# Redesigning a nanobody against the Mrr N-terminal domain-containing protein from *Desulfovibrio*

The target is the Mrr N-terminal domain-containing protein from *Desulfovibrio*; the sequence used may be only one domain of it. The binder is a nanobody, numbered straight along the chain rather than by an antibody scheme. Nothing here was measured: the structures are models, and every verdict on binding comes from a predicted score for the interface.

Target sequence: MKIPKFYDLMTPVLRVLENLGGTAPFEIIAEEIVESLEIPKEEACSLYKSCGAGATKIEHNVAYAAKYLCSYGVIEKVEPNVWTLTDKYEPGMVVTHENILDAAKERLMVRSKFGCGV

Starting design: QVQLQESGGGLVQAGGSLRLSCAKSGRTSYRLPTGWFRQAPGKEREFVAAIGGFNDITNYADSVKGRFTILRDKGMNTAYLQMNSLEPEDTAVYYCAAGYLFSSRVEDYKFWGQGTQVTVSS

This is the structural model for those sequences.
């Protein structure tokens, strides 16, 4: 199974957050994305931190998706490891790599209280 | 930093209604997932109802479905529990809680109020 790149994970992060009520710890978001992609448990263990120390590749890519969504302003950190949707989010919203690039050109990217870094 | 205070408890006859309020204080630029729990003497704290943070998805314990409604003030830090068709078995201290995950589990809630007594007489 190919590991999705961060730009393929931005909209899935939004859908997972919406389904969770709009706020969730990063670990929960990552777990829900792995489940929604139907990644076999054995591959998820090699790609997901719950089977070992450190971040997996899928977890890394989810973190980068969250970072860009945060810079775009549709999510923000409410604690160092907790993400929430903002009022820029609209139900069913799709965020693409092109949307990020366009926002960067126009300096529409936002600051967050806890930053957007992972 | 988030503080919760319940109000609206009291004594009511079976079949009656009460509306509990949960006021949140402290700095927040977003609405947190919010839940109501209750504890009768000699029992563990049990889930009653929850409402999401960003959207208003809801969940209810089976024992209160159709009788209780969790609500939220549109723009601010107040949640409500409308309790109708009250039964003596609903007698308990009711707690408001907030956390970072929409959940029916006590351990997923980080901030708790002091509780308000609801007594339903037969």
């Amino acid at each position: 199974m190919k590991i999705p790149k961060f730009y393929d994970l931005m909209t899935p992060v939004l859908r997972v957050l919406e389904n969770l009520g709009g706020t969730a710890p990063f670990e929960i978001i990552a777990e829900e994305i792995v489940e929604s992609l139907e990644i076999p448990k054995e591959e998820a263990c090699s790609l997901y931190k719950s089977c070992g120390a450190g971040a997996t590749k899928i977890e890394h890519n989810v973190a980068y998706a969250a970072k860009y969504l945060c810079s775009y302003g549709v999510i923000e950190k409410v604690e160092p490891n907790v993400w929430t949707l903002t009022d820029k989010y609209e139900p069913g919203m799709v965020v693409t790599h092109e949307n990020i690039l366009d926002a960067a050109k126009e300096r529409l990217m936002v600051r967050s209280k806890f930053g957007c870094g992972v | 930093q988030v503080q919760l205070q319940e109000s609206g408890g009291g004594l009511v006859q079976a079949g009656g209604s009460l509306r509990l309020s949960c006021a949140k204080s402290g700095r927040t630029s977003y609405r947190l997932p919010t839940g109501w729990f209750r504890q009768a003497p000699g029992k563990e704290r049990e889930f009653v109802a929850a409402i999401g943070g960003f959207n208003d998805i809801t969940n209810y314990a089976d024992s209160v479905k159709g009788r209780f409604t969790i609500l939220r003030d549109k723009g601010m830090n107040t949640a409500y529990l409308q309790m109708n068709s009250l039964e003596p078995e609903d007698t308990a201290v009711y707690y408001c809680a907030a956390g970072y995950l929409f959940s029916s589990r006590v351990e997923d809630y980080k901030f708790w109020g002091q509780g308000t007594q609801v007594t339903v007489s037969s």

In its modelled pose, the starting nanobody used all three CDRs. In CDR1, Tyr30 packed on the target's Val78 and Thr84, and Pro33 on its Thr23, while Arg27 sat near the target's Lys113, a like charge. In CDR2, the backbones of Gly53, Phe54 and Asn55 hydrogen-bonded to the backbone of the target's Gly21. Phe54 also packed on Gly22, Leu85 and Tyr89, the Asn55 side chain bonded to the backbone of Glu18, and Ile57 lay against Gly21. In CDR3, Tyr100 packed on Val78, Glu79 and Val82, with a hydrogen bond to Glu79 and a backbone pairing with Ala24. Leu101 packed on Pro25.

## Tyr30Phe/Phe54Glu/Tyr100Trp/Phe102Leu

The Tyr30Phe/Phe54Glu/Tyr100Trp/Phe102Leu mutant is predicted to bind much less strongly than the starting design, the first incumbent, which stayed in place. Three of these positions had packed on the target, while Phe102 only brushed its Leu20. The model gave no trustworthy pose for the mutant, so its new contacts are unknown. Glu54 put a charge where an aromatic ring had met Leu85 and Tyr89, a plausible problem, but the four mutations can't be separated.

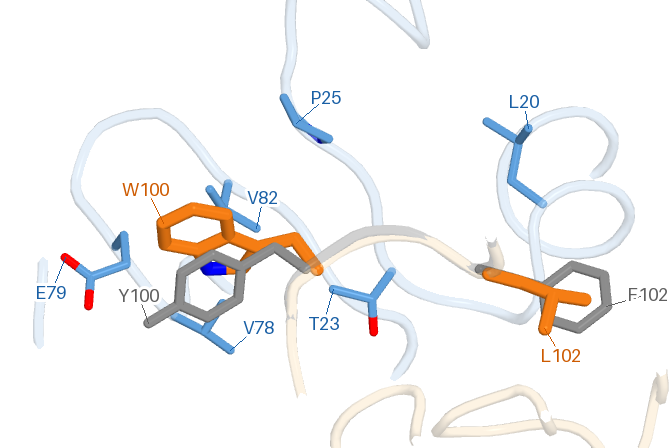
Close-up of Tyr100Trp and Phe102Leu, with the mutant laid onto the starting design's pose: old side chains gray, new ones orange, and the target's Leu20, Thr23, Pro25, Val78, Glu79 and Val82 blue. Throughout, dashed lines are the polar contacts of just the one model drawn; the text goes by what most predictions agree on, which may be fewer bonds.

## Arg27Lys/Ser29Arg/Phe54Arg/Asn55Ser

When introduced into the incumbent, Arg27Lys/Ser29Arg/Phe54Arg/Asn55Ser was predicted to impair binding, so the design was not carried forward. Arg27Lys kept the positive charge near the target's Lys113. Ser29 had been only marginally in touch with Glu76. The CDR2 pair changed more: Phe54 lost its ring, and Asn55 its longer side chain. Again no dependable pose emerged. Swapping a hydrophobic side chain for a charged one at 54 may have hurt, but that is only an inference from a group of mutations.

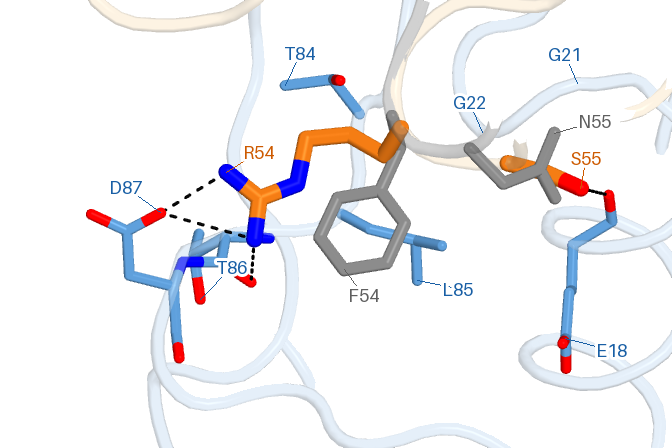
Close-up of Phe54Arg and Asn55Ser with the target's Glu18, Gly21, Gly22, Thr84, Leu85, Thr86 and Asp87.

## Arg31Gly

Arg31Gly: predicted effect unfavorable for binding, and the incumbent stayed. Arg31, in CDR1, had made only slight contact with the target's Thr23. Gly31 formed a backbone hydrogen bond to that same residue, apparently a gain. Elsewhere, though, Leu101 no longer packed on Pro25. That loss may have contributed, but the contacts don't fully account for the result.

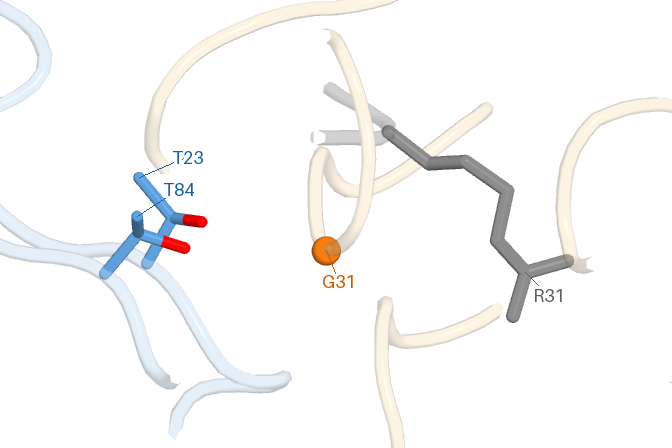
Close-up of Arg31Gly with the target's Thr23 and Thr84.

## Tyr30Asp/Ile57Arg/Leu101Asp/Ser103Thr

Consider Tyr30Asp/Ile57Arg/Leu101Asp/Ser103Thr, which was predicted to worsen binding badly; it was dropped. Three hydrophobic contacts were at stake: Tyr30 on Val78 and Thr84, Ile57 on Gly21, and Leu101 on Pro25. Each of those residues became charged, while Ser103 had no steady contact to lose. Charge in place of greasy packing is a reasonable suspect, but the new pose was unreliable and no single mutation can be blamed.

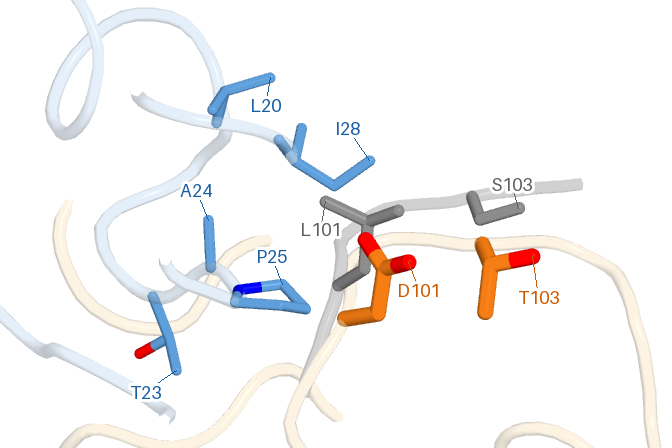
Close-up of Leu101Asp and Ser103Thr with the target's Leu20, Thr23, Ala24, Pro25 and Ile28.

## Leu101Asn

For this binder, Leu101Asn alone was predicted to hinder binding severely, and the incumbent held. In CDR3, Leu101 had packed on the target's Pro25, with Leu20 and Ile28 nearby. Asparagine is similar in size but polar, so it probably suits this hydrophobic patch poorly. The mutant's own contacts could not be modelled with confidence.

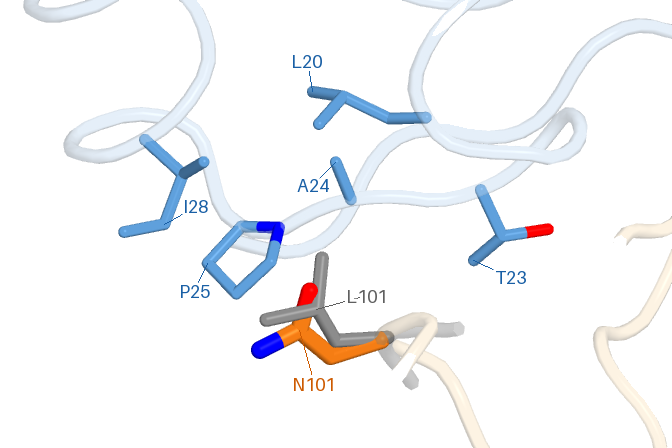
Close-up of Leu101Asn with the target's Leu20, Thr23, Ala24, Pro25 and Ile28.

## Thr28Lys

The Thr28Lys mutant is predicted to bind more strongly, and it became the new incumbent. Thr28, in CDR1, had made no steady contact. Lys28 formed a salt bridge with the target's Glu76 and packed on Glu76 and Val78. Nearby, Arg31 gained a backbone hydrogen bond to Thr23 and packed on Thr84. Opposite charges meeting at Glu76 offer a likely reason.

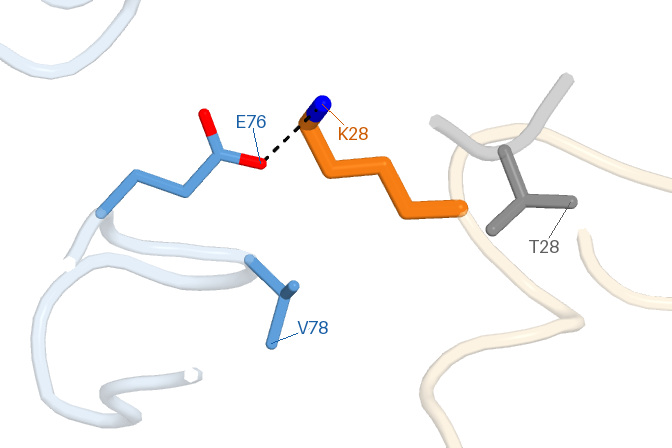
Close-up of Thr28Lys with the target's Glu76 and Val78.

## Phe54Leu

When introduced into the new incumbent, Phe54Leu was predicted to impair binding strongly, and it was rejected. Phe54 had packed on the target's Gly22, Leu85 and Tyr89, besides its backbone bond to Gly21. Leucine is hydrophobic too, so a switch to a polar side chain can't be the explanation. With no reliable pose for the mutant, the cause stays open.

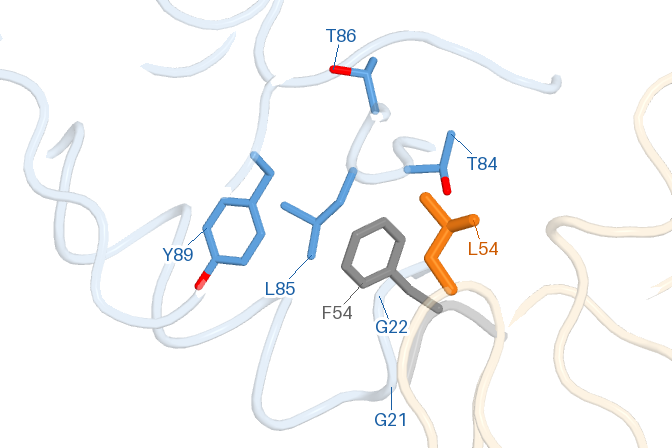
Close-up of Phe54Leu with the target's Gly21, Gly22, Thr84, Leu85, Thr86 and Tyr89.

## Gly52Ala

Gly52Ala: predicted effect favorable for binding, making it the next incumbent. Gly52, in CDR2, had only grazed the target's Gly21; Ala52 packed on it. There were costs: Lys28 stopped packing on Val78, Pro33 on Thr23, and Asn55 lost its backbone bond to Gly21. The added methyl group probably helped by filling a little space against Gly21, though the net gain isn't obvious from the contacts alone.

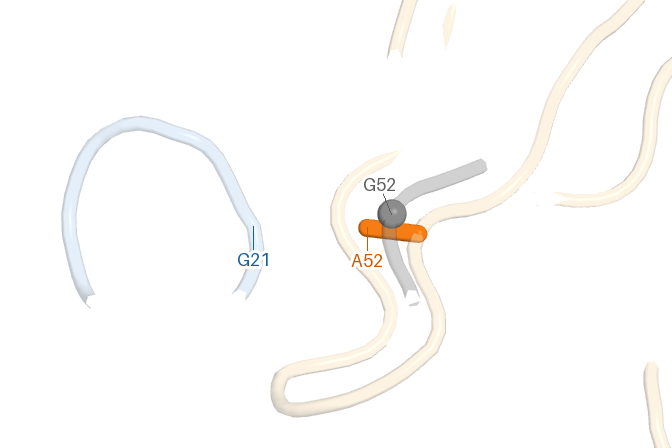
Close-up of Gly52Ala with the target's Gly21.

## Tyr100Gln

Consider Tyr100Gln, which was predicted to worsen binding greatly; the incumbent remained. Gln100 kept both the hydrogen bond to the target's Glu79 and the packing on Val82, but lost the packing on Val78 and Glu79. The binder's Lys110 even gained a salt bridge with Glu79. Polar contacts evidently didn't compensate in the prediction, perhaps because glutamine lacks tyrosine's broad aromatic surface.

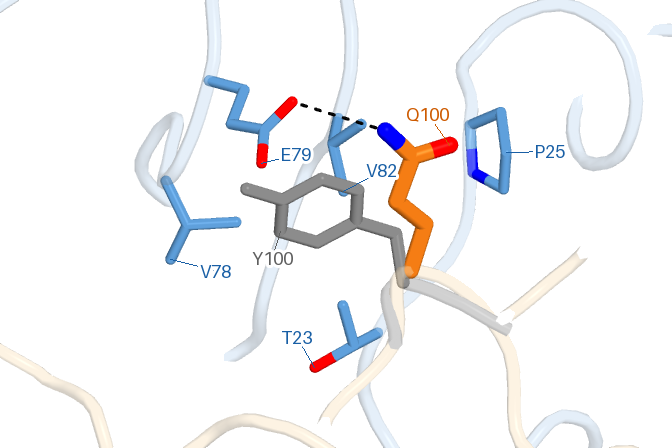
Close-up of Tyr100Gln with the target's Thr23, Pro25, Val78, Glu79 and Val82.

## Tyr30Asp/Gly53Ser/Phe54Pro/Asn55Leu

For this binder, Tyr30Asp/Gly53Ser/Phe54Pro/Asn55Leu was predicted to help binding, and all four mutations were carried forward. By now Tyr30 was only marginally near the target's Asp87, and Asp30 made no steady contact. Ser53 gained a backbone hydrogen bond to Thr23. Pro54 kept the packing on Gly22 but gave up Leu85, Tyr89 and the backbone bond to Gly21. Asn55 had bonded to the backbone of Glu18; Leu55 instead packed on Glu18, Gly21 and Leu85 and paired with Gly21 through its backbone.

In CDR1, Arg27 now bonded to the backbone of Val78, and Arg31 exchanged its salt bridge with Glu76 for packing on Val78. Leu55's hydrophobic contact may be part of the gain, but this mutant can't apportion credit.

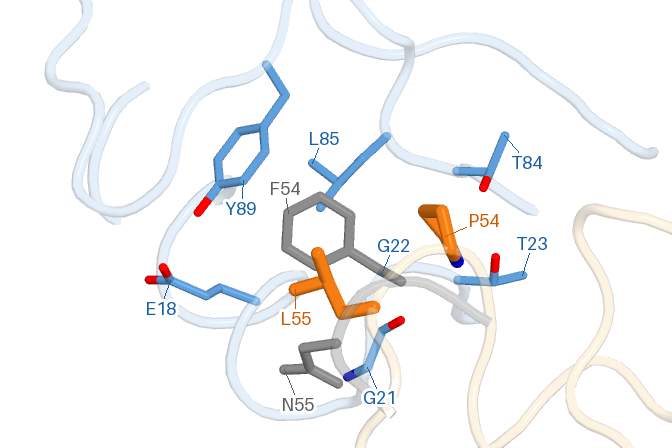
Close-up of Phe54Pro and Asn55Leu with the target's Glu18, Gly21, Gly22, Thr23, Thr84, Leu85 and Tyr89.

## Lys28Arg

The Lys28Arg mutant is predicted to bind about as strongly as the incumbent, which was kept. Arg28 preserved both the salt bridge with the target's Glu76 and the packing on Val78. Leu101 gained contact with Leu20, while Pro33 lost Thr23. The shared positive charge probably explains the near tie.

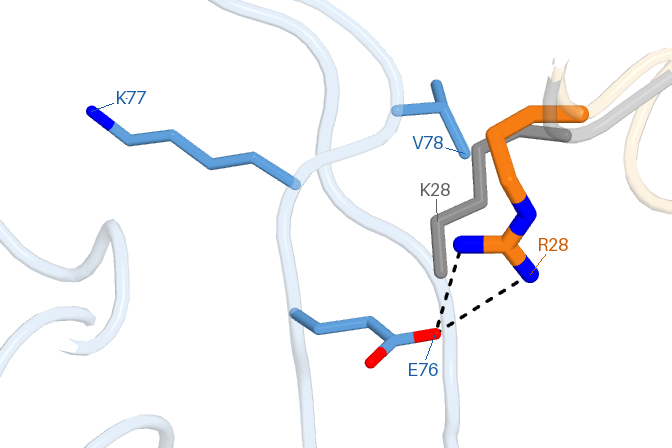
Close-up of Lys28Arg with the target's Glu76, Lys77 and Val78.

## Pro54Ser

When introduced into the incumbent, Pro54Ser was predicted to impair binding sharply, so proline stayed. Pro54 had packed on the target's Gly22; Ser54 made only faint contacts there. Leu55 also lost its backbone bond to Gly21 and its packing on Leu85. Arg31 regained a salt bridge with Glu76, without rescuing the design. Serine's small, polar side chain probably packs less well here.

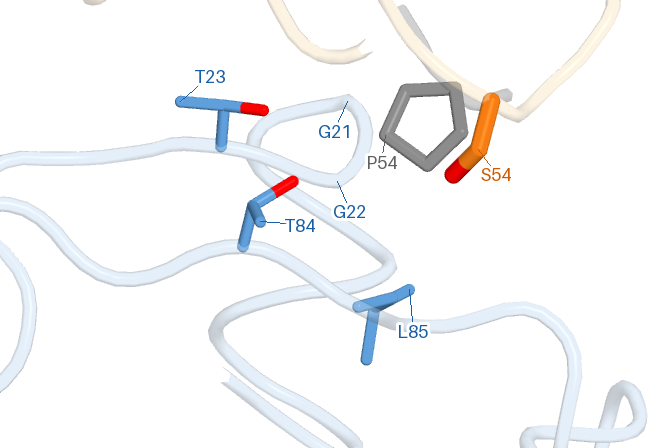
Close-up of Pro54Ser with the target's Gly21, Gly22, Thr23, Thr84 and Leu85.

## Pro54Tyr

Pro54Tyr: predicted effect unfavorable for binding, so the incumbent stood. Yet Tyr54 reached more of the target than Pro54 had, packing on Glu18, Gly22, Leu85, Tyr89 and Pro91 and pairing with the backbone of Gly21. In exchange, Leu55 lost its packing on Glu18 and its backbone bond to Gly21, and Ser53 lost its bond to Thr23. The contacts don't settle why the balance was negative.

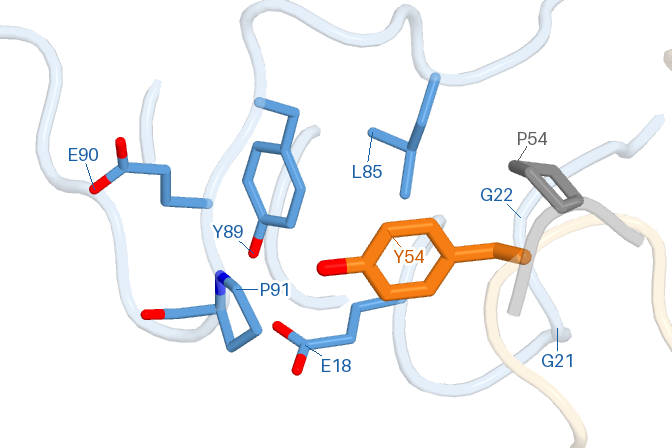
Close-up of Pro54Tyr with the target's Glu18, Gly21, Gly22, Leu85, Tyr89, Glu90 and Pro91.

## Tyr100Gly

Consider Tyr100Gly, which was predicted to worsen binding; it was not adopted. Removing the side chain ended the packing on the target's Val78, Glu79 and Val82 and the hydrogen bond to Glu79. Lys110 formed a salt bridge with Glu79, and Leu32 packed on Val78, but neither made up the deficit. Loss of the aromatic ring is the likely reason.

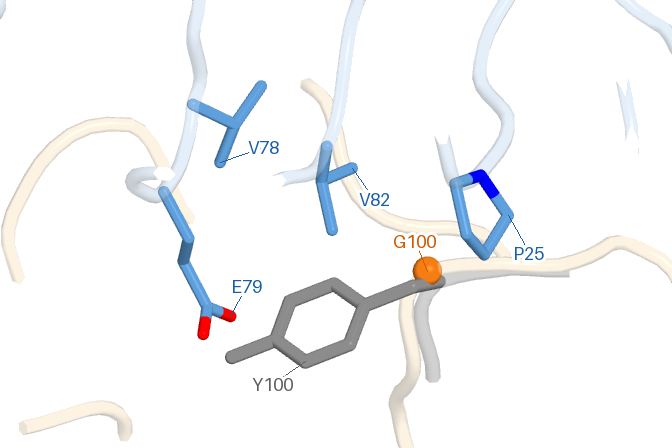
Close-up of Tyr100Gly with the target's Pro25, Val78, Glu79 and Val82.

## Tyr100Phe

For this binder, Tyr100Phe was predicted to be roughly binding-neutral, and the incumbent was retained. Phe100 kept the packing on the target's Val78, Glu79 and Val82 and lost only the hydrogen bond to Glu79. This suggests that the ring matters more than the hydroxyl group.

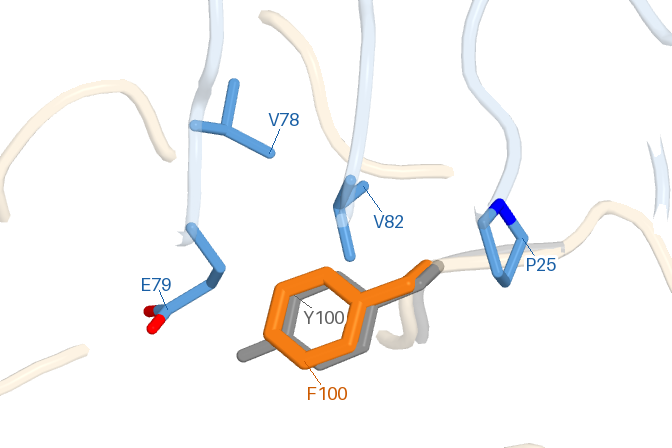
Close-up of Tyr100Phe with the target's Pro25, Val78, Glu79 and Val82.

## Leu55Gly

The Leu55Gly mutant is predicted to bind less strongly, so Leu55 was kept. Gly55 had no steady contact, giving up the packing on the target's Glu18, Gly21 and Leu85 as well as the backbone bond to Gly21. Ile57 also came away from Gly21. Arg31's renewed salt bridge with Glu76 didn't offset this. The missing hydrophobic side chain is the probable cause.

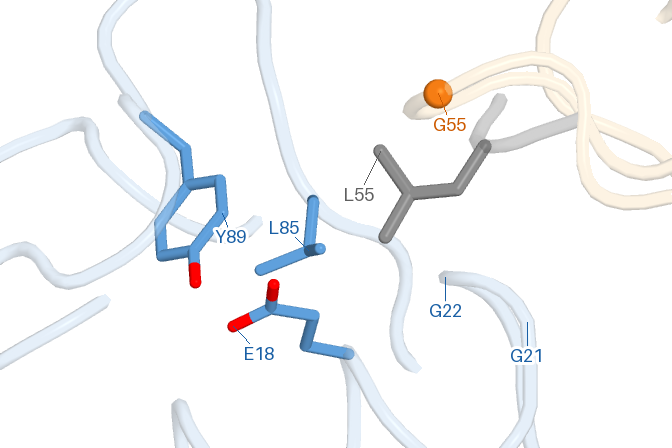
Close-up of Leu55Gly with the target's Glu18, Gly21, Gly22, Leu85 and Tyr89.

## The final design

The best design overall was the one carrying Thr28Lys, Gly52Ala and Tyr30Asp/Gly53Ser/Phe54Pro/Asn55Leu. It was predicted to bind far better than the starting design, with a confidently modelled interface.

Final design: QVQLQESGGGLVQAGGSLRLSCAKSGRKSDRLPTGWFRQAPGKEREFVAAIASPLDITNYADSVKGRFTILRDKGMNTAYLQMNSLEPEDTAVYYCAAGYLFSSRVEDYKFWGQGTQVTVSS

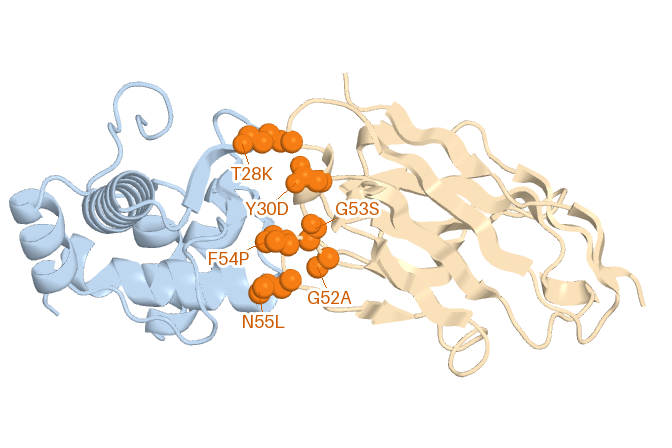
The whole final complex, with the target pale blue, the binder pale orange, and the side chains that differ from the starting design shown as orange spheres.

## What this target wants from a binder

The predictions favor a positive side chain at 28, where lysine and arginine both met the target's Glu76. At 100 they favor an aromatic ring over Val78 and Val82: phenylalanine matched tyrosine, while glutamine and glycine fell short. Tryptophan was tried only within a group, so it remains unjudged.

At 101, the predictions favor keeping a hydrophobic residue such as leucine against Pro25 and avoiding asparagine; aspartate is suspect too, though it was tested only in company. At 55, leucine was favored over glycine, and at 52 alanine over glycine, both beside Gly21.

Position 54 depends on its surroundings. Proline beat serine and tyrosine in the later design, but phenylalanine beat leucine in an earlier one. Arg31 was favored over glycine in the starting design. The contributions of Asp30 and Ser53 were never isolated.

Finally, a new salt bridge or a longer list of contacts is no guarantee: several mutants gained them and were still predicted to be weaker binders.